The starting design is a 77-residue helical minibinder set against an acyl carrier protein from Tsukamurella tyrosinosolvens. All structures here, and all gains, losses and ties in affinity, are computed rather than measured.

Target sequence: MGSRRTQLEPVDPTHSNRKGGGMSASPNAQFLEKEIIRHLADHLDETSSVTPASRFTDLGLDSLAAVQIGIKLKNERGIAFTVDTVEGDPPISEIARRLADQGAES

Starting design: SEEAAIKEVLAAFEEMAAEEAAEAAEEGGLTPEERAKKYLELKIKLDNMSEKKRQTVVDFLENGGSPRELVKAVLRL

In silico complex, binder last:
Amino acid sequence: MGSRRTQLEPVDPTHSNRKGGGMSASPNAQFLEKEIIRHLADHLDETSSVTPASRFTDLGLDSLAAVQIGIKLKNERGIAFTVDTVEGDPPISEIARRLADQGAES
Amino acid sequence: SEEAAIKEVLAAFEEMAAEEAAEAAEEGGLTPEERAKKYLELKIKLDNMSEKKRQTVVDFLENGGSPRELVKAVLRL
């Protein structure tokens, strides 16, 4: 029976101050969430209630609508909103968090 | 034109596929048969889009949008 390590020894005292999870939306994410909601409400002509919990499919929107919203966000804010950003039909709050994680500041 | 925009999107698909093959980076789940099938699917979806959606494609490209993003978007329709 040789000496044996039966588990990982994750003696890692380093802790990152920057993590993408475990916290509420950053101020940038909160700003982006409001901007996305505003553009969606405008796109839909205010006939639907748009909330942070809304999904594109709930609003009757498809991947091309995501493209339309993305180019507007790029033009107004320099934000790289892409089809990958909406992958999995996430709620708007998650979309905003994904964009904030991209470092979309200018 | 819409026809030019459609050709641009189809060309972007071919470029993406060529880059995947050239990288040998193990992206490739796509065999040549799967690639041809997706290309045909893309073409059919582009041909069947409503005029409003075609105008969205044209506007996106005219505003400097990447045709590679449209490949992804159209295939998800």
């Amino acid at each position: 029976m040789g000496s044996r390590r039966t588990q990982l020894e994750p003696v890692d005292p380093t802790h990152s101050n920057r993590k993408g999870g475990g916290m509420s939306a950053s101020p940038n994410a909160q700003f982006l969430e409001k901007e996305i909601i505003r553009h969606l409400a405008d796109h839909l002509d205010e006939t639907s209630s748009v909330t942070p919990a809304s999904r594109f499919t709930d609003l009757g929107l498809d991947s091309l609508a995501a493209v339309q919203i993305g180019i507007k966000l790029k033009n107004e804010r320099g934000i790289a909103f892409t089809v990958d950003t909406v992958e999995g039909d996430p709620p708007i709050s998650e979309i905003a968090r994904r964009l904030a994680d991209q470092g979309a500041e200018s | 034109s819409e026809e030019a925009a459609i050709k641009e999107v189809l060309a972007a698909f071919e470029e993406m596929a060529a880059e995947e093959a050239a990288e040998a980076a193990e992206e490739g789940g796509l065999t040549p048969e799967e690639r041809a099938k997706k290309y045909l699917e893309l073409k059919i979806k582009l041909d069947n889009m409503s005029e409003k959606k075609r105008q969205t494609v044209v506007d996106f490209l005219e505003n400097g949008g990447s045709p590679r993003e449209l490949v992804k978007a159209v295939l998800r329709l």

The binder presents its third and fourth helices to the target. On helix 3, K53 forms a salt bridge with target D62 and leans on target L64, T56 meets target Q68, and F60 covers target V67 and I71. On helix 4, E69 rests against target T82, close to the like charge of target D84. K72 and R76 each touch target V83 and pair with D84, while E69 and R76 hydrogen bond to the V83 backbone. Binder A73 sits against target S63 with a backbone hydrogen bond, and the terminal L77 lies across target D62 and L64. This design is the baseline until a trial improves on it.

What does A11E, on binder helix 1, do?

Result: Predicted affinity is essentially unchanged. Neither alanine nor glutamate keeps in contact with the target, which probably explains the indifference. The baseline keeps A11.

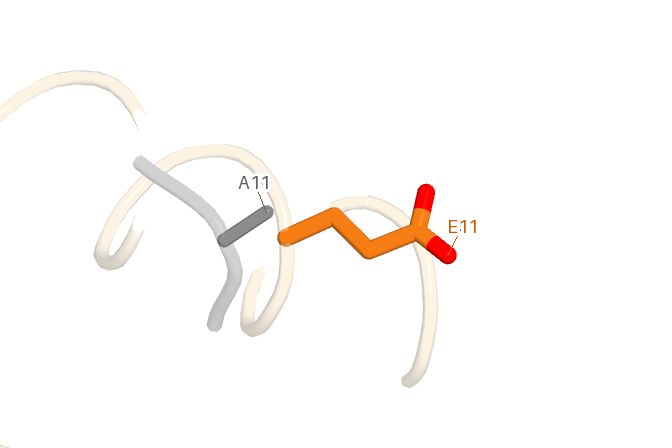
A11E, with no target residue near enough to draw; close-ups show the old side chain in gray, the new in orange and target residues in blue. Each close-up shows one of several predicted models, with close polar atoms joined by dashes; the text follows the consensus of the predictions, so the two can differ.

What if L77V shortens the binder's terminal side chain?

Result: Predicted affinity falls sharply. Leucine lies against target D62 and L64, whereas the valine variant has no reliable placement on the target. A shorter side chain may fail to span that surface, and L77 stays.

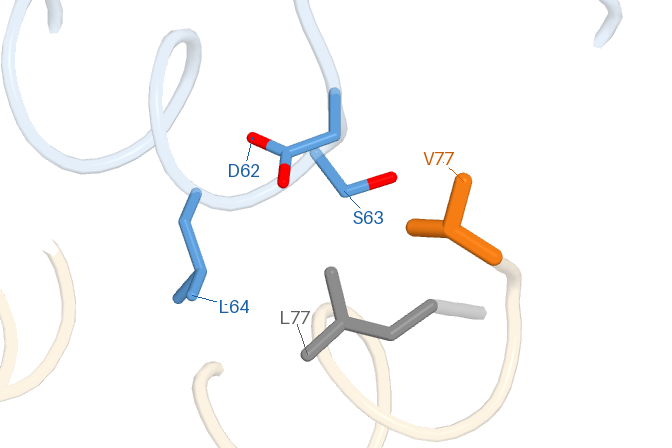
L77V beside target D62, S63 and L64.

How does L77I, which keeps leucine's size but moves its branch, compare?

Result: This change is expected to reduce affinity, though less than valine. Isoleucine still reaches target L64 but loses D62, suggesting that shape matters as well as hydrophobicity. The baseline retains leucine.

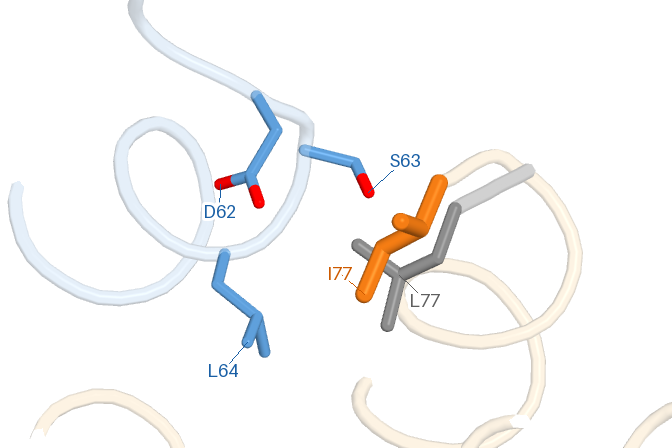
L77I with target D62, S63 and L64.

What about an aromatic ring there, with L77Y?

Result: Predicted affinity falls steeply. Leucine's fit against target D62 and L64 gives way to an uncertain binding arrangement. Tyrosine may be too bulky for this spot, and it is not kept.

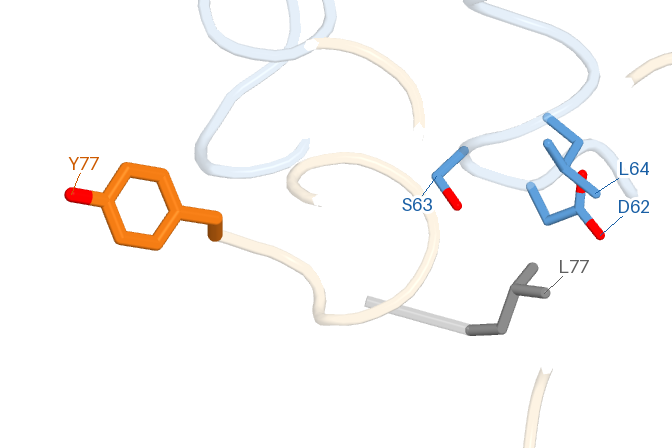
L77Y laid onto the baseline pose, near target D62, S63 and L64.

What happens when K53E+R76H replaces positive side chains on helices 3 and 4?

Result: The pair is expected to reduce affinity greatly and is discarded. The baseline's salt bridges to target D62 and D84 depend on positive charge, and the variant cannot be placed with confidence. Glutamate could repel D62, and histidine is short and mostly neutral, but their effects are not separated.

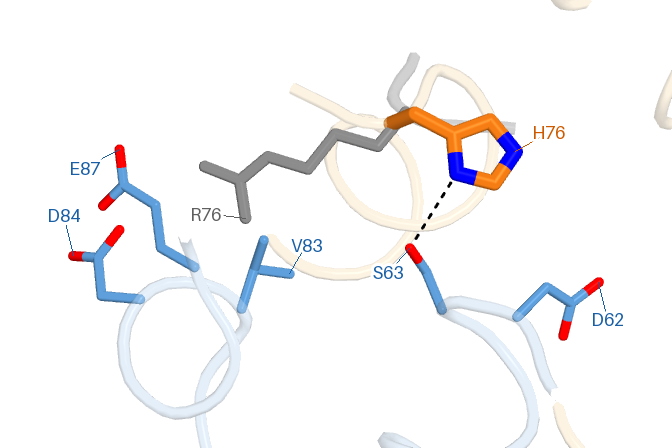
R76H among target D62, S63, V83, D84 and E87.

How does the binder fare with F60L+E69F, removing a ring from helix 3 and adding one to helix 4?

Result: Predicted affinity falls, so the baseline stands. L60 keeps target V67 but trades I71 for Q68, and binder V57 gains contact with target L64. F69 still meets target T82 but loses the hydrogen bond to the V83 backbone. Either loss could contribute.

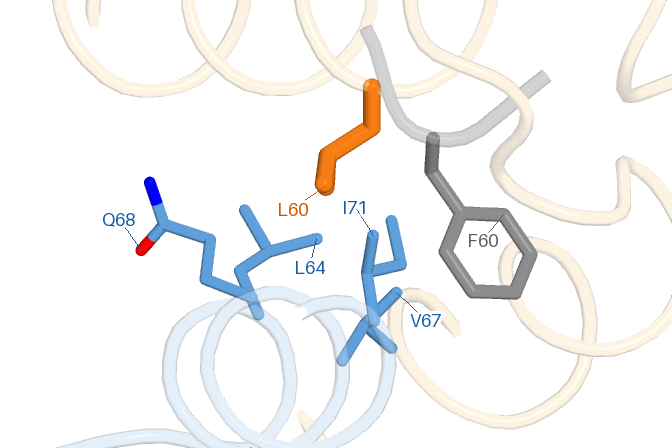
F60L facing target L64, V67, Q68 and I71.

What comes of putting glutamines on helix 4 with A73Q+R76Q?

Result: Predicted affinity falls far below the baseline, and neither change is kept. No dependable pose emerges. Glutamine might crowd target S63 where alanine sits closely, and Q76 lacks the charge to pair with target D84; either or both may be responsible.

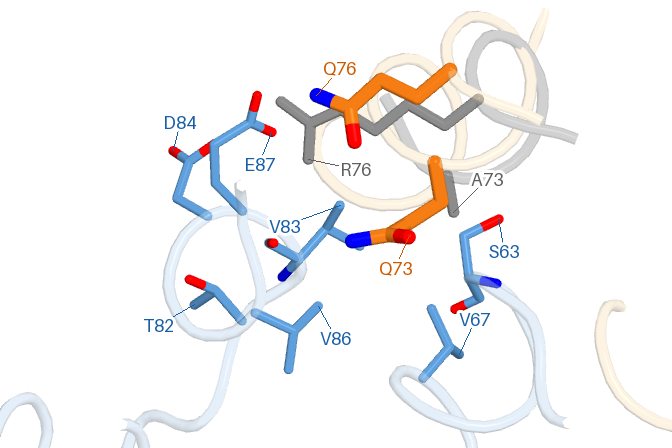
A73Q+R76Q laid onto the baseline pose, with target residues including S63, V83, D84 and E87.

What does R76W do on its own?

Result: It is expected to reduce affinity severely. Arginine offers a salt bridge to target D84 and a hydrogen bond to the V83 backbone, while the tryptophan variant's placement is uncertain. A rigid, neutral ring seems a poor match for this acidic patch, and R76 remains.

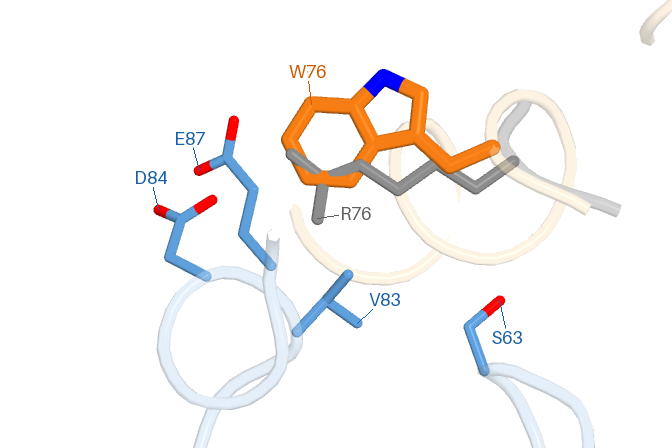
R76W near target S63, V83, D84 and E87.

What if M49Q+L70F makes a binder loop residue more polar and a helix 4 residue larger?

Result: Predicted affinity falls sharply, and the pair is dropped. Both original residues only graze target L64, with L70 also brushing V67. The variant has no trustworthy pose, and such light contacts do not explain so large a loss.

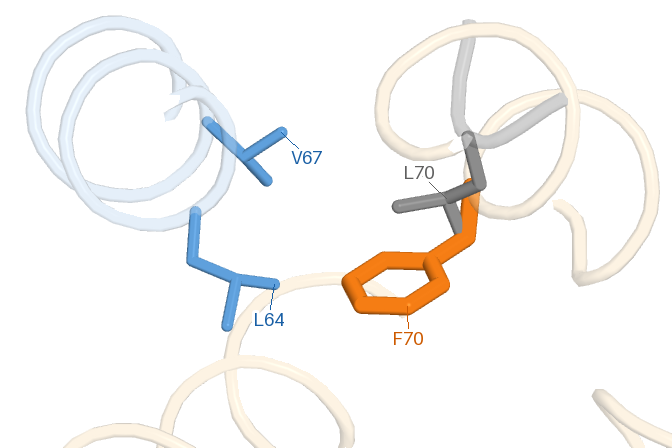
L70F beside target L64 and V67.

How does a charge at that helix 4 position, L70K, play out?

Result: Lysine is expected to reduce affinity greatly, so L70 stays. Leucine's faint contact with target L64 and V67 gives way to an unresolved arrangement. A charge may be costly beside these hydrophobic residues, or it may disturb the binder's own packing.

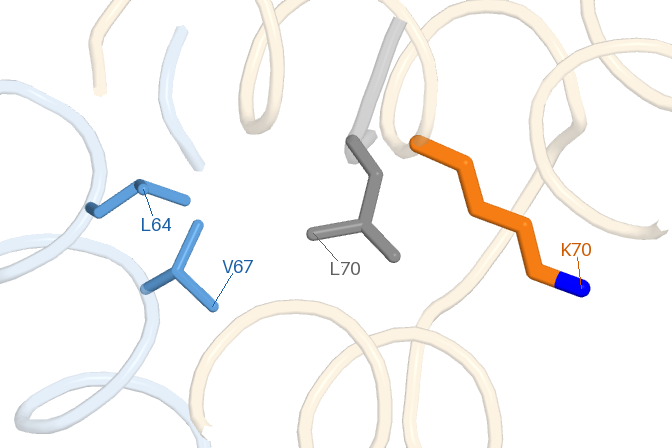
L70K laid onto the baseline pose, next to target L64 and V67.

What follows from N63R+L77R, adding arginines to helix 3 and the terminus?

Result: Predicted affinity falls steeply, and the baseline holds. N63 only skims target I71 and L77 rests on target D62 and L64; the variant cannot be positioned reliably. The other substitutions at 77 make losing leucine a plausible cause, although N63R may contribute.

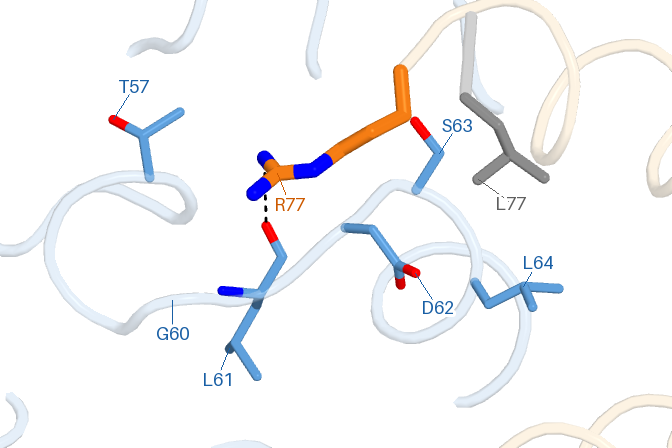
L77R with target residues including D62, S63 and L64.

What if R76G removes the side chain at 76 altogether?

Result: A large fall in predicted affinity rules it out. Glycine cannot reproduce arginine's side-chain contacts with target V83 and D84, and no convincing pose is found. It may also loosen the helix, but the similar outcome with tryptophan points to the loss of arginine itself.

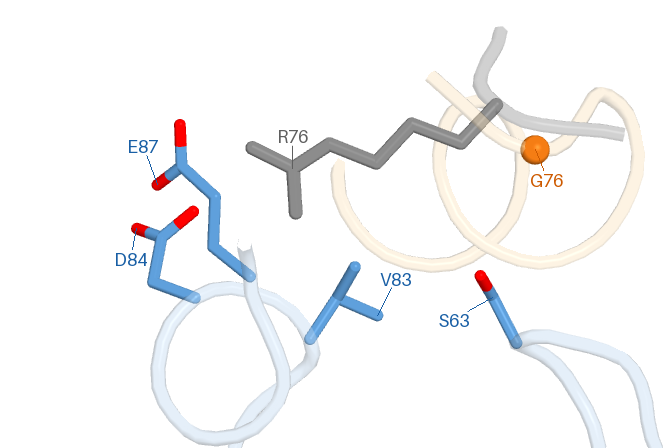
R76G near target S63, V83, D84 and E87.

What is the effect of E69Q+K72H, which largely neutralizes opposite charges on helix 4?

Result: Together they are expected to reduce affinity sharply and are set aside. Q69 loses the backbone hydrogen bond to target V83 and merely brushes V67, F81, T82 and V83. H72 makes no lasting contact, where lysine touches target V83 and pairs with D84. Both losses plausibly matter.

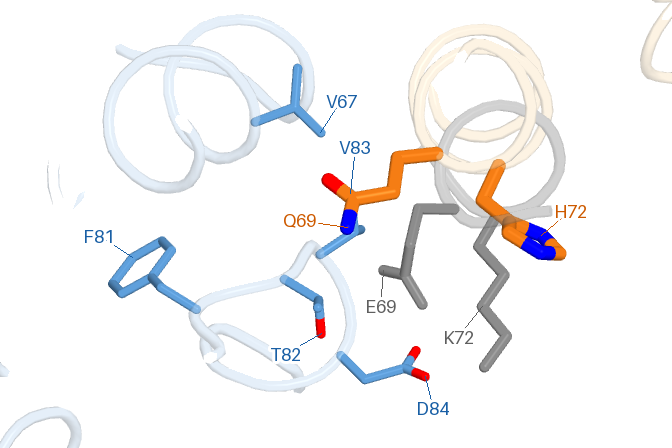
E69Q+K72H opposite target V67, F81, T82, V83 and D84.

And if only position 69 changes, through E69S?

Result: Predicted affinity falls. Serine just grazes target V67, giving up glutamate's contact with T82 and hydrogen bond to V83. Those interactions apparently outweigh any repulsion from target D84, and the baseline keeps E69.

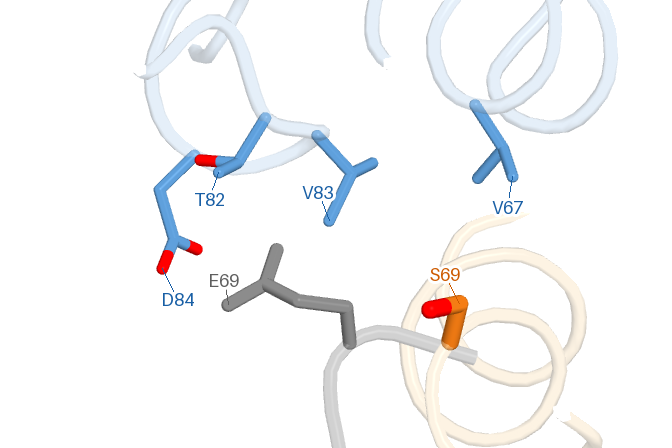
E69S with target V67, T82, V83 and D84.

What does F60L+G65A do, combining leucine on helix 3 with a methyl group in the following loop?

Result: Predicted affinity rises, and both changes enter the baseline. L60 again keeps target V67 and trades I71 for Q68, while binder V57 again gains target L64. This time A65 settles against target I71, which glycine hardly reaches. Alanine may cover the hydrophobic surface that phenylalanine vacates. However, E69 is also intact here, unlike in F60L+E69F, and neither change is tested alone.

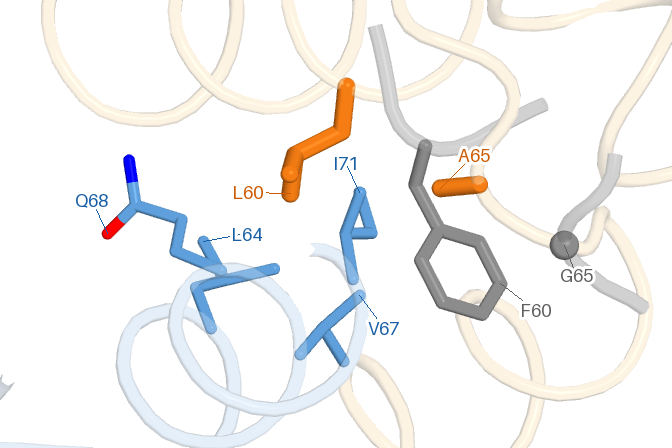
F60L+G65A facing target L64, V67, Q68 and I71.

On this new baseline, what does E26G in helix 1 do?

Result: It is expected to enhance affinity and is carried forward. Neither glutamate nor glycine has a persistent contact with the target, so the contacts do not explain the gain.

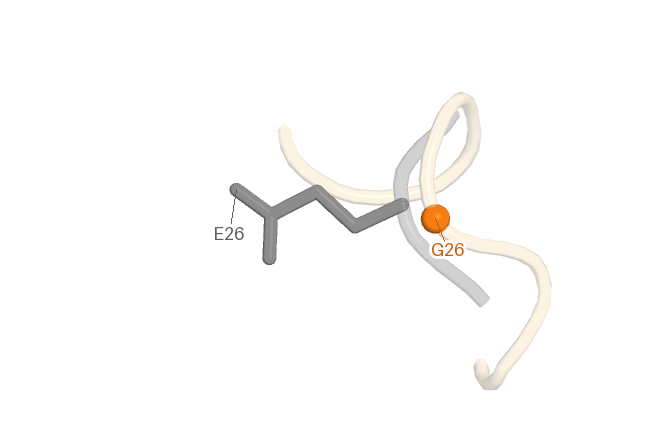
E26G, with the old binder laid onto the new pose and no target residue close enough to draw.

The best design overall carries E26G+F60L+G65A, with a confidently modelled interface and predicted affinity far above the start. In it, binder L70 rests against target V67, and binder R76 pairs with target E87, leaving D84 to binder K72.

Final design: SEEAAIKEVLAAFEEMAAEEAAEAAGEGGLTPEERAKKYLELKIKLDNMSEKKRQTVVDLLENGASPRELVKAVLRL

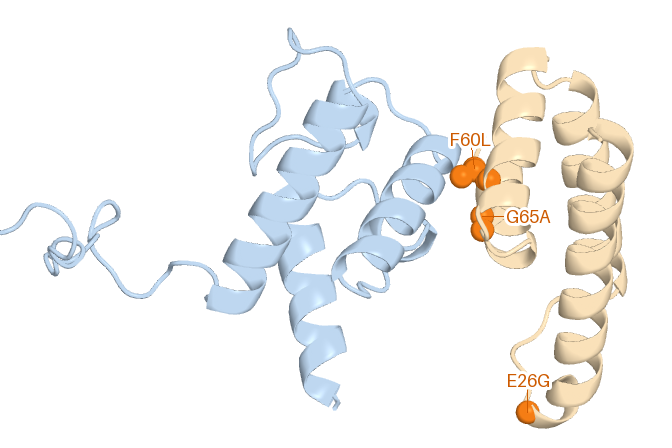
The whole final complex, with the target pale blue, the binder pale orange and the side chains that differ from the start as orange spheres.

For this target, the predictions favor hydrophobic cover over L64, V67 and I71, flanked by positive charges facing D62, D84 and E87. On the binder, V57, L70, L77 and the combination of L60 with A65 provide that cover, while the long, basic K53, K72 and R76 supply the salt bridges. The favored design also keeps a small A73 against target S63, T56 against target Q68, and a glutamate at 69 that reaches target T82 and the V83 backbone.

Single changes give the clearest support for arginine at binder position 76 and leucine at 77; the roles of K53, K72 and A73 rest on contacts and paired changes. The predictions argue against reshaping L77, replacing R76, putting lysine at 70, shortening E69, or stripping positive charge from the face that meets the target's acidic residues.